# Shaping an antibody Fv against a type II secretion system F domain

The target is a type II secretion system F family protein from an Armatimonadota bacterium, and the sequence used here may be just one domain of it.

Target sequence: MTVSPTELDDFTRAFSSRVDSGESLTAVLGTLATTATNPTLSQAAADLVNDLRGGATLSQGMAKHPSVFDDEYRTVIRRGEATGRLDDALRILA

The site is mostly helical and joins three stretches of the target: Pro5 to Arg13 near the N-terminus, Asp70 to Arg79 further along, and Arg85 to the C-terminus. The binder is an antibody Fv.

Starting design: VH: EVQLVESGGGLVQPGGSLRLSCATSGYTFSNYRMHWMRQAPGKGLEWVAGIDPERGTTSHNQRFMDRFTISVDKSTSTAYMQMNSLRAEDTAVYYCARLKSDSVSSGIGALRVWGQGTLVTVSS VL: DIQMTQSPSSLSASVGDRVTITCRASQDILGVLNWYQQKPGKAPKLLIYYADILESGVPSRFSGSGSGTDYTLTISSLQPEDFATYYCQQRYGSPRTFGQGTKVEIK

Backbone model:
């Protein structure tokens, strides 16, 4: 099932808000996996939890889901990771 | 191919009203945010407002918020801007533009596809 | 509002020249800056987004750089079709704002 721009935007806003409140990436993504109504987005979030637990970066995990997280999305995330500013990166995408 | 075509501009007296249209084609209208910009003669670009066509939610430059209202009609894939209480300083070319254009673009605010613009002249 | 100040306001250059245009933001915009080209009577055209990513179909002589408050658009070898006005635009803050423009004219 294709993820619409609106669905990705809702996901990203929720992601940004919960990261801003201080939750860990795996906790936030675990919650998003259960609350997302689009099954492709839910599965991508669940896969990202596993990738992070396995030592991959968020942008590396997102690269496995290019139909959800396109090149521009992943570039913003990667730059946020490289500078320690992932919260700002999520706000830019939201 | 993606196209945006503005219309509805013209000559209007101060205090008057106009409704601008932005007719779109070549893409799924509800998937992309739409923005209005303006450019006074010999001047730079200014952002006026934006709308999420899926939700109908809007964002406005506060200097115009009370006088300009934007909306969409999903059935005709058309965005509108209602301009009221027009003033001489509102004389400008008005553009509509779309935020994303293909799979390589995303939500960093880049305006990839623009219409040709429609001229609004406010003059007594 | 985040003010965007471009320098210079205008310049004259010859075909083949290297041209640089700067854009300064009144606060850190974290690279959320786009560059547009506008020719007389035409709508603006996206050149560079996110400070340094070249838009598809834009010639490689155009490049962007910068971070924080200071950003630069460079044309490595000016061509006749590059005579236009160039605008930077930030989207980090609301309202979205543009620089005042830099007009590039033929010498």
């Amino acid at each position: 099932m294709t993820v619409s721009p609106t669905e990705l935007d809702d996901f990203t806003r929720a992601f940004s808000s919960r990261v801003d409140s201080g939750e860990s990436l795996t906790a936030v993504l675990g919650t998003l996996a259960t609350t997302a109504t689009n099954p492709t987005l839910s599965q991508a979030a669940a896969d990202l939890v596993n990738d992070l637990r396995g030592g991959a970066t968020l942008s590396q995990g997102m690269a496995k889901h290019p139909s959800v997280f396109d090149d521009e999305y992943r570039t913003v995330i990667r730059r946020g990771e490289a500078t320690g500013r992932l919260d700002d990166a999520l706000r830019i995408l939201a | 191919e993606v196209q945006l075509v503005e219309s509805g501009g013209g000559l209007v007296q101060p205090g008057g009203s106009l409704r601008l249209s932005c007719a779109t084609s070549g893409y799924t209208f509800s998937n992309y945010r739409m923005h209005w910009m303006r450019q006074a003669p010999g001047k730079g670009l200014e952002w006026v407002a934006g709308i999420d066509p899926e939700r109908g939610t809007t964002s406005h430059n506060q200097r115009f918020m009370d006088r300009f209202t934007i909306s969409v009609d999903k059935s005709t894939s058309t965005a509108y801007m209602q301009m009221n209480s027009l003033r001489a300083e509102d004389t400008a070319v008005y553009y509509c533009a779309r935020l994303k254009s293909d799979s390589v673009s995303s939500g960093i605010g880049a305006l990839r596809v623009w219409g040709q613009g429609t001229l609004v002249t406010v003059s007594s | 509002d985040i003010q965007m100040t471009q320098s210079p306001s205008s310049l004259s250059a010859s075909v083949g020249d290297r041209v640089t245009i700067t854009c300064r933001a009144s606060q850190d915009i974290l690279g959320v800056l786009n560059w547009y080209q506008q020719k007389p009577g035409k709508a603006p055209k996206l050149l560079i987004y996110y400070a340094d990513i070249l838009e598809s179909g834009v010639p490689s002589r155009f490049s962007g750089s910068g971070s924080g408050t200071d950003y630069t658009l460079t044309i490595s070898s000016l061509q006749p079709e590059d005579f236009a006005t160039y605008y930077c635009q930030q989207r980090y803050g609301s309202p979205r704002t543009f620089g005042q423009g830099t007009k590039v004219e033929i010498k």

Numbering is sequential along each chain. Binder residues carry a VH or VL label, and unlabelled residues belong to the target. All structures and effects come from comparing computed models of the interface, and none is measured. Each step mutates the reference, meaning the best design so far.

## CDR-H1 and the N-terminal helix

Step 1, VH p.Asn31Asp, leaves predicted binding about the same. Both side chains rest against Pro5, which suggests that their similar shape matters more here than their charge. Elsewhere, VH Arg33 comes close to the like-charged Arg13, and VH Ile108 loses its backbone hydrogen bond to Glu72. The starting design remains the reference.

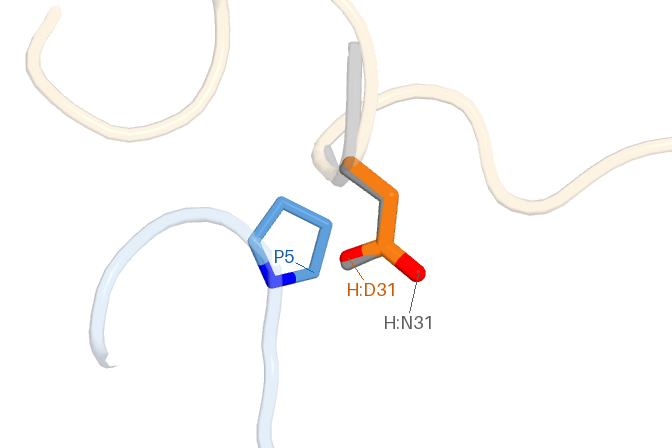
VH p.Asn31Asp beside Pro5, with the old side chain in gray, the new one in orange and target residues in blue. Here and below, any dashes link polar atoms that lie close in one sampled model; only those that persist from model to model count as bonds in the text.

With VH p.Arg33Trp in step 2, predicted binding is weaker. Neither side chain touches the target consistently, and VH Ser101 gains a hydrogen bond to Asp70. These contacts do not explain the decline.

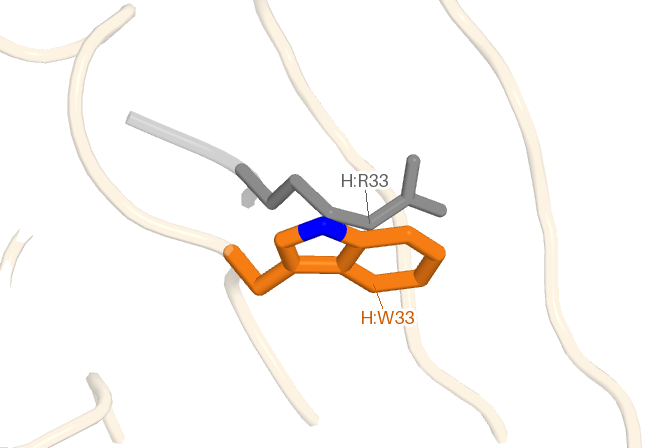
VH p.Arg33Trp, with no target residue near enough to draw.

## CDR-H3 at Glu72

Step 3 tries VH p.Ile108Tyr, and predicted binding is weaker. The isoleucine lies against Glu72 and hydrogen-bonds to it through the backbone. With tyrosine, the complex has no reliable modelled arrangement, so its new contacts are unknown. A large ring may fit this spot poorly.

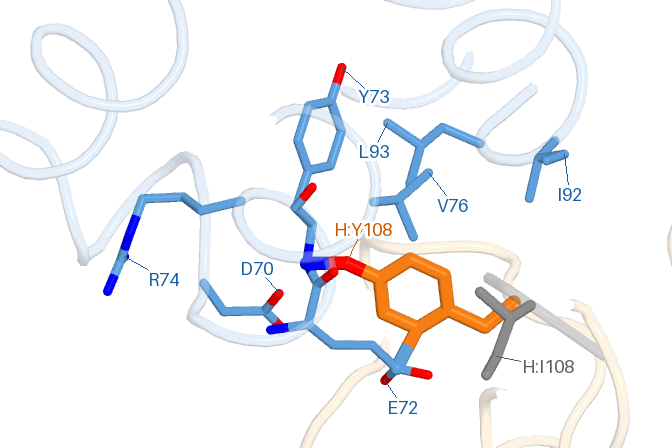
VH p.Ile108Tyr with Asp70, Glu72, Tyr73, Val76 and Ile92 among the surrounding target residues.

In step 4, VH p.Ile108Ser makes predicted binding much weaker. Again the placement of the binder is uncertain. Serine offers little of the nonpolar surface that isoleucine sets against Glu72. Since both a larger and a smaller residue fall short, the position appears to need a particular size and shape.

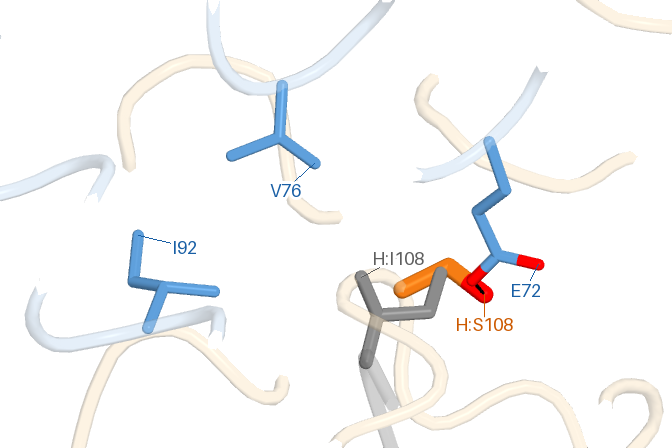
VH p.Ile108Ser near Glu72, Val76 and Ile92.

## CDR-L2 and its neighboring framework

Predicted binding is much weaker after step 5, VL p.Tyr50His. The tyrosine spreads across Thr75, Val76 and Arg79 and makes a backbone hydrogen bond with Arg79. The histidine variant yields no trustworthy binding geometry. Its smaller, more polar ring plausibly cannot cover the same patch of helix.

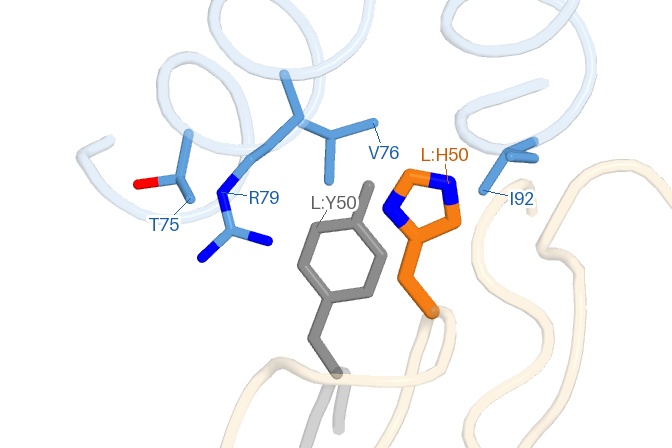
VL p.Tyr50His beside Thr75, Val76, Arg79 and Ile92.

Next door in the framework, step 6 introduces VL p.Tyr49Thr and gives weaker predicted binding. Neither residue has a lasting target contact, but VL Leu30 now meets Arg85 and VH Ile108 loses its backbone hydrogen bond to Glu72. That bond also disappears in step 1 at no apparent cost, so the cause is unclear. The tyrosine may support nearby loops.

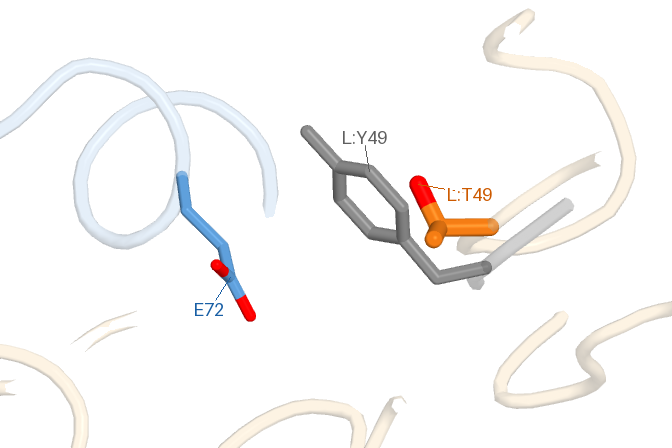
VL p.Tyr49Thr with Glu72 of the target.

## Nonpolar contacts from CDR-H3 and CDR-L1

Step 7 combines VH p.Ile108Val + VL p.Val32Ile, and predicted binding comes out weaker. VH Val108 only grazes Glu72, without the earlier hydrogen bond, while VL Ile32 sits against Ile92 as the valine does. VH Arg33 also approaches Arg13. The reduced contact at VH 108 fits the earlier steps there, although the mutations cannot be judged separately.

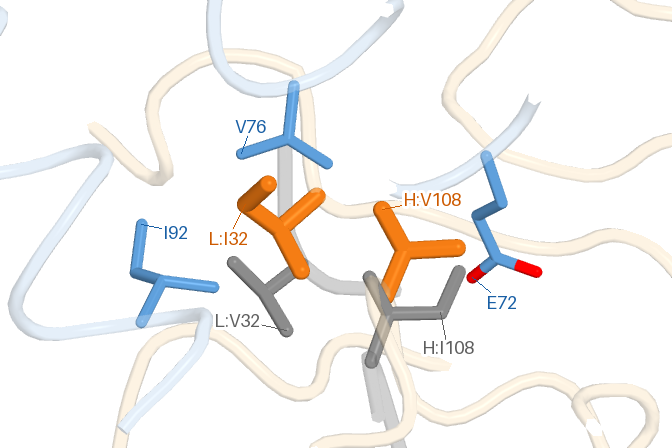
VH p.Ile108Val + VL p.Val32Ile with Glu72, Val76 and Ile92.

For step 8, VH p.Ser105Phe + VL p.Leu30Phe, predicted binding is weaker. VH Phe105 reaches Asp9, where the serine has no stable contact, but a nonpolar ring is a poor partner for a carboxylate. VL Phe30 leans on Arg85, giving up the leucine's contacts with Asp88 and Ile92. Either mutation could be responsible, and the starting design is still the reference.

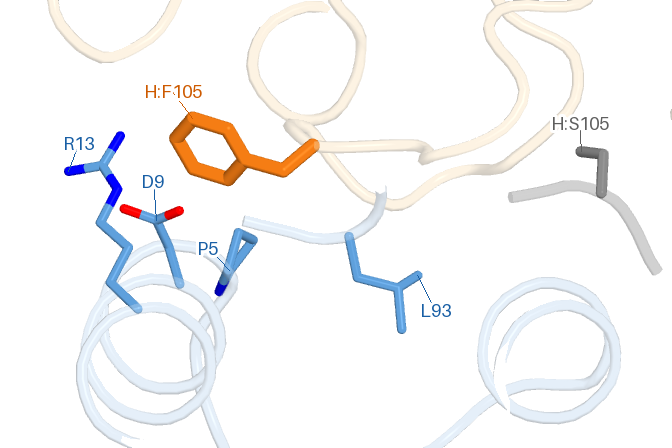
VH p.Ser105Phe near Pro5, Asp9, Arg13 and Leu93, with the old binder superimposed on the new pose.

## CDR-H3 and the stretch around Asp70

Step 9, VH p.Lys100Arg, makes predicted binding stronger. The lysine has no consistent partner on the target, whereas arginine forms a salt bridge with Glu72. Both are positive, so the gain probably comes from arginine's longer reach and its flat guanidinium group, which pairs well with a carboxylate. This design becomes the reference.

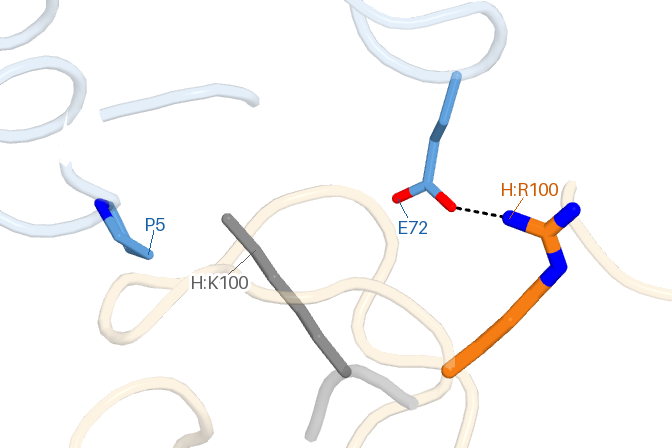
VH p.Lys100Arg with Pro5 and Glu72.

VH p.Ser103Arg follows in step 10, and predicted binding is stronger. Serine just brushes Pro5, while arginine lightly touches Pro5, Leu8 and Asp70. Such faint contacts hardly explain the gain, though extra positive charge may suit this acidic neighborhood. The new reference carries VH Arg100 and VH Arg103.

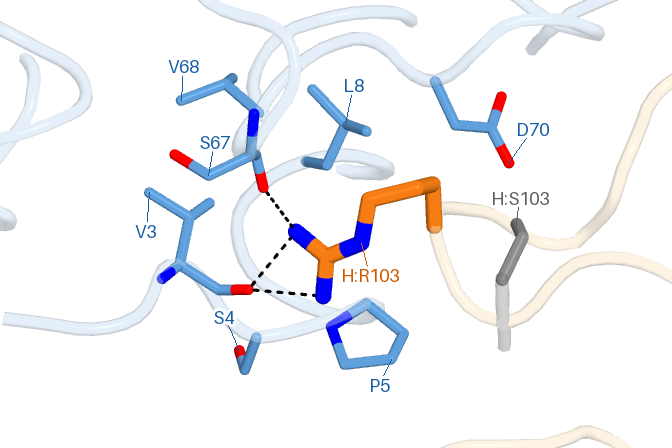
VH p.Ser103Arg near Pro5, Leu8 and Asp70, with the old binder superimposed on the new pose.

Step 11 pairs VH p.Arg103Leu + VL p.Tyr92Glu, with weaker predicted binding as the result. VH Leu103 settles against Tyr73 in place of the arginine's light contacts. VL Tyr92 rests on Ile92 in the reference, but the glutamate scarcely reaches it. The pair both reduces nonpolar cover on Ile92 and makes the binder more negative opposite an acidic site, and either effect could matter.

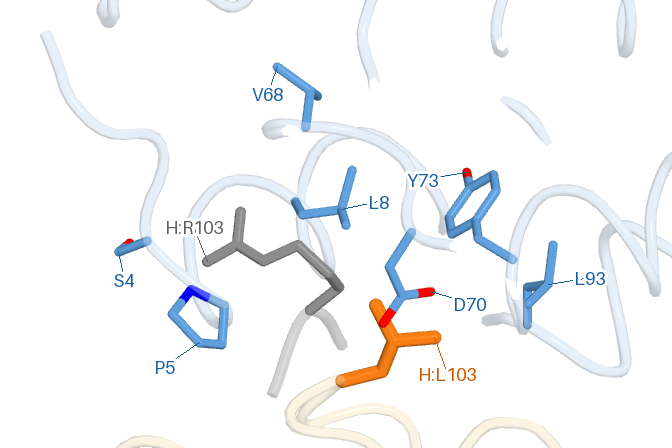
VH p.Arg103Leu with Pro5, Leu8, Asp70, Tyr73 and Leu93 among its target neighbors.

## Charge pairs at Arg79 and Glu72

In step 12, VL p.Asp52Glu leaves predicted binding much weaker. Aspartate and glutamate both form a salt bridge with Arg79, so the contacts do not account for such a large drop. The longer side chain may distort the local geometry. Preserving a charge pair evidently does not make a mutation harmless.

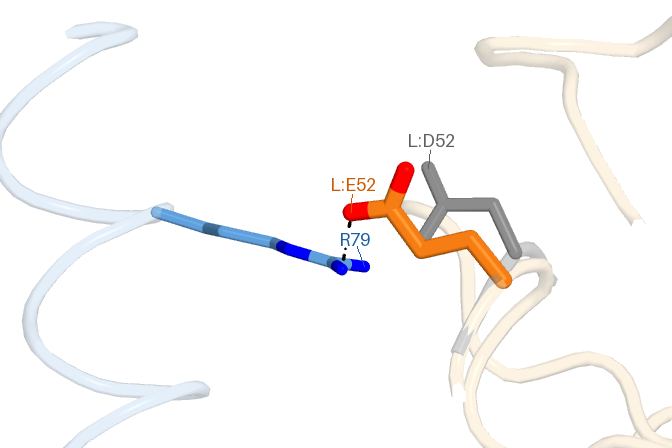
VL p.Asp52Glu opposite Arg79.

Much weaker predicted binding follows VH p.Arg100Asn in step 13. In the current reference, the arginine forms salt bridges with Asp71 and Glu72. The short, neutral asparagine only skims Glu72, and VH Val104 also loses contact with Asp9. Together with step 9, this suggests that the position needs both positive charge and reach.

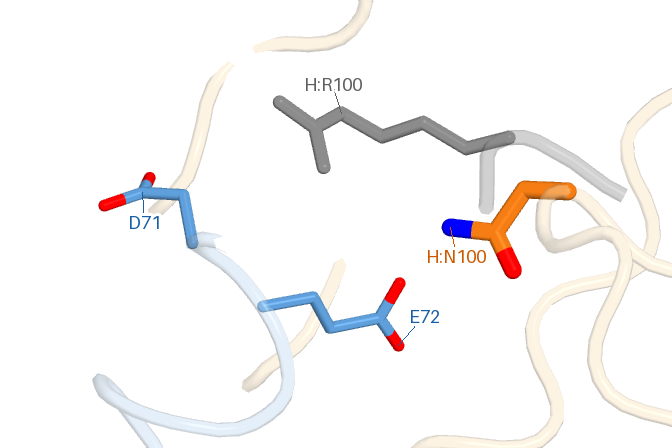
VH p.Arg100Asn beside Asp71 and Glu72.

## The VH loops around the target's chain ends

Step 14 brings together VH p.Asn31Asp + VH p.Asp102Arg, and predicted binding is much stronger. VH 31 stays against Pro5. VH Asp102 sits near the like-charged Asp70, whereas arginine there hydrogen-bonds to the backbone of Val3 and lies against Pro5. VH Ser101 gains a hydrogen bond to Glu72, while VL Leu30 loses touch with Ile92.

Because VH p.Asn31Asp alone makes little difference in step 1, the likelier driver is VH Arg102, which replaces a probable repulsion with useful contacts. That earlier comparison uses a different background, so cooperation remains possible. Both mutations enter the reference.

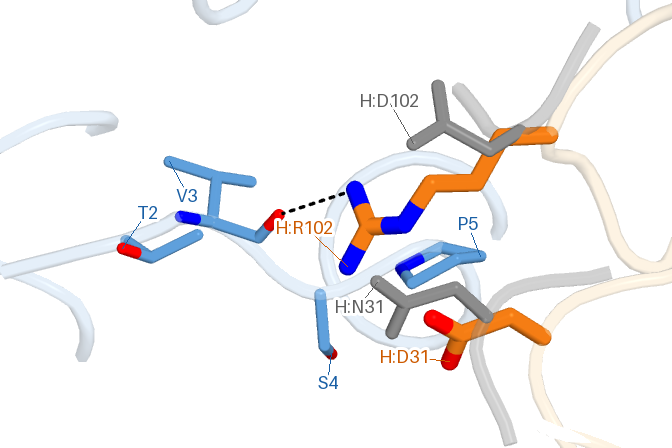
VH p.Asn31Asp + VH p.Asp102Arg with Thr2, Val3, Ser4 and Pro5.

With step 15, VH p.Arg103Phe, predicted binding becomes much weaker. In this reference, the arginine rests on Leu93 and hydrogen-bonds to its backbone. Phenylalanine touches Leu8, Asp70 and Leu93, but its ring supplies neither that bond nor a charge. Around it, VH Ser101 switches from Glu72 to Asp70, VL Leu30 shifts from Arg85 to Ile92, and VH Val104 leaves Asp9. Added nonpolar contact seems a poor substitute for arginine's polar tip.

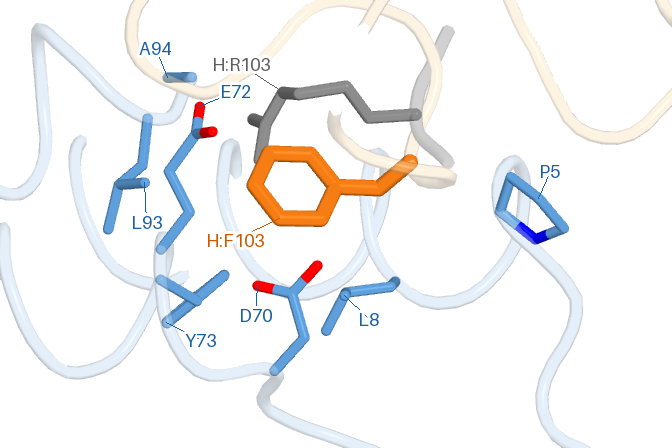
VH p.Arg103Phe with Leu8, Asp70, Tyr73 and Leu93 among the nearby target residues.

Step 16 makes VH p.Arg55Tyr + VH p.Ser101Arg, and predicted binding is much weaker. In CDR-H2, VH Tyr55 lies against Thr6, and the arginine's salt bridges with Asp9 and Asp10 are gone. VH Arg101 trades serine's hydrogen bond to Glu72 for contact with that residue and a salt bridge with Asp70. VH Arg103 now pairs with Asp9 and no longer rests on Leu93, and VL Tyr92 comes off Ile92. The new charge pairs apparently fail to offset the losses, though neither mutation is tested alone.

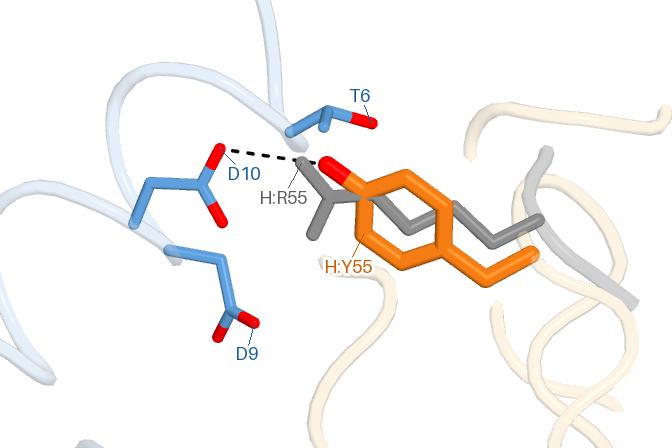
VH p.Arg55Tyr near Thr6, Asp9 and Asp10.

## What the target wants from a binder

The best design is the reference from step 14, carrying VH p.Asn31Asp + p.Lys100Arg + p.Asp102Arg + p.Ser103Arg with VL unchanged. Its predicted binding is much stronger than that of the start, and its interface is modelled with confidence.

Final design: VH: EVQLVESGGGLVQPGGSLRLSCATSGYTFSDYRMHWMRQAPGKGLEWVAGIDPERGTTSHNQRFMDRFTISVDKSTSTAYMQMNSLRAEDTAVYYCARLRSRRVSSGIGALRVWGQGTLVTVSS VL: DIQMTQSPSSLSASVGDRVTITCRASQDILGVLNWYQQKPGKAPKLLIYYADILESGVPSRFSGSGSGTDYTLTISSLQPEDFATYYCQQRYGSPRTFGQGTKVEIK

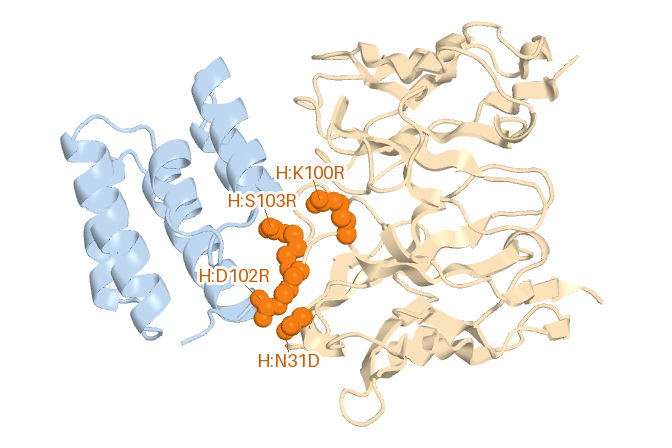
The final complex, with the target in pale blue, the binder in pale orange and side chains that differ from the start as orange spheres.

The predictions favor well-placed arginines in CDR-H3: VH Arg100 facing Asp71 and Glu72, VH Arg102 at Val3 and Pro5, and VH Arg103 at Leu93. They also support keeping VH Arg55 opposite Asp9 and Asp10, and the small, polar VH Ser101 and VH Ser105, which hydrogen-bond to Glu72 and Asp9 respectively. The evidence for those three comes only from paired mutations.

Along the middle helix, the models prefer isoleucine at VH 108 against Glu72 and Val76, tyrosine at VL 50 across Thr75, Val76 and Arg79, and the short aspartate at VL 52 paired with Arg79. Near the C-terminus, VL Val32 and VL Tyr92 cover Ile92, VL Leu30 meets Arg85 and Asp88, and VL Asp28 pairs with Arg85.

The predictions argue against an acidic residue close to Asp70, neutral replacements at VH 100 or VH 103, and resizing VH Ile108, VL Tyr50 or VL Asp52. They also favor leaving VH Arg33 and VL Tyr49 in place, even though neither holds the target directly.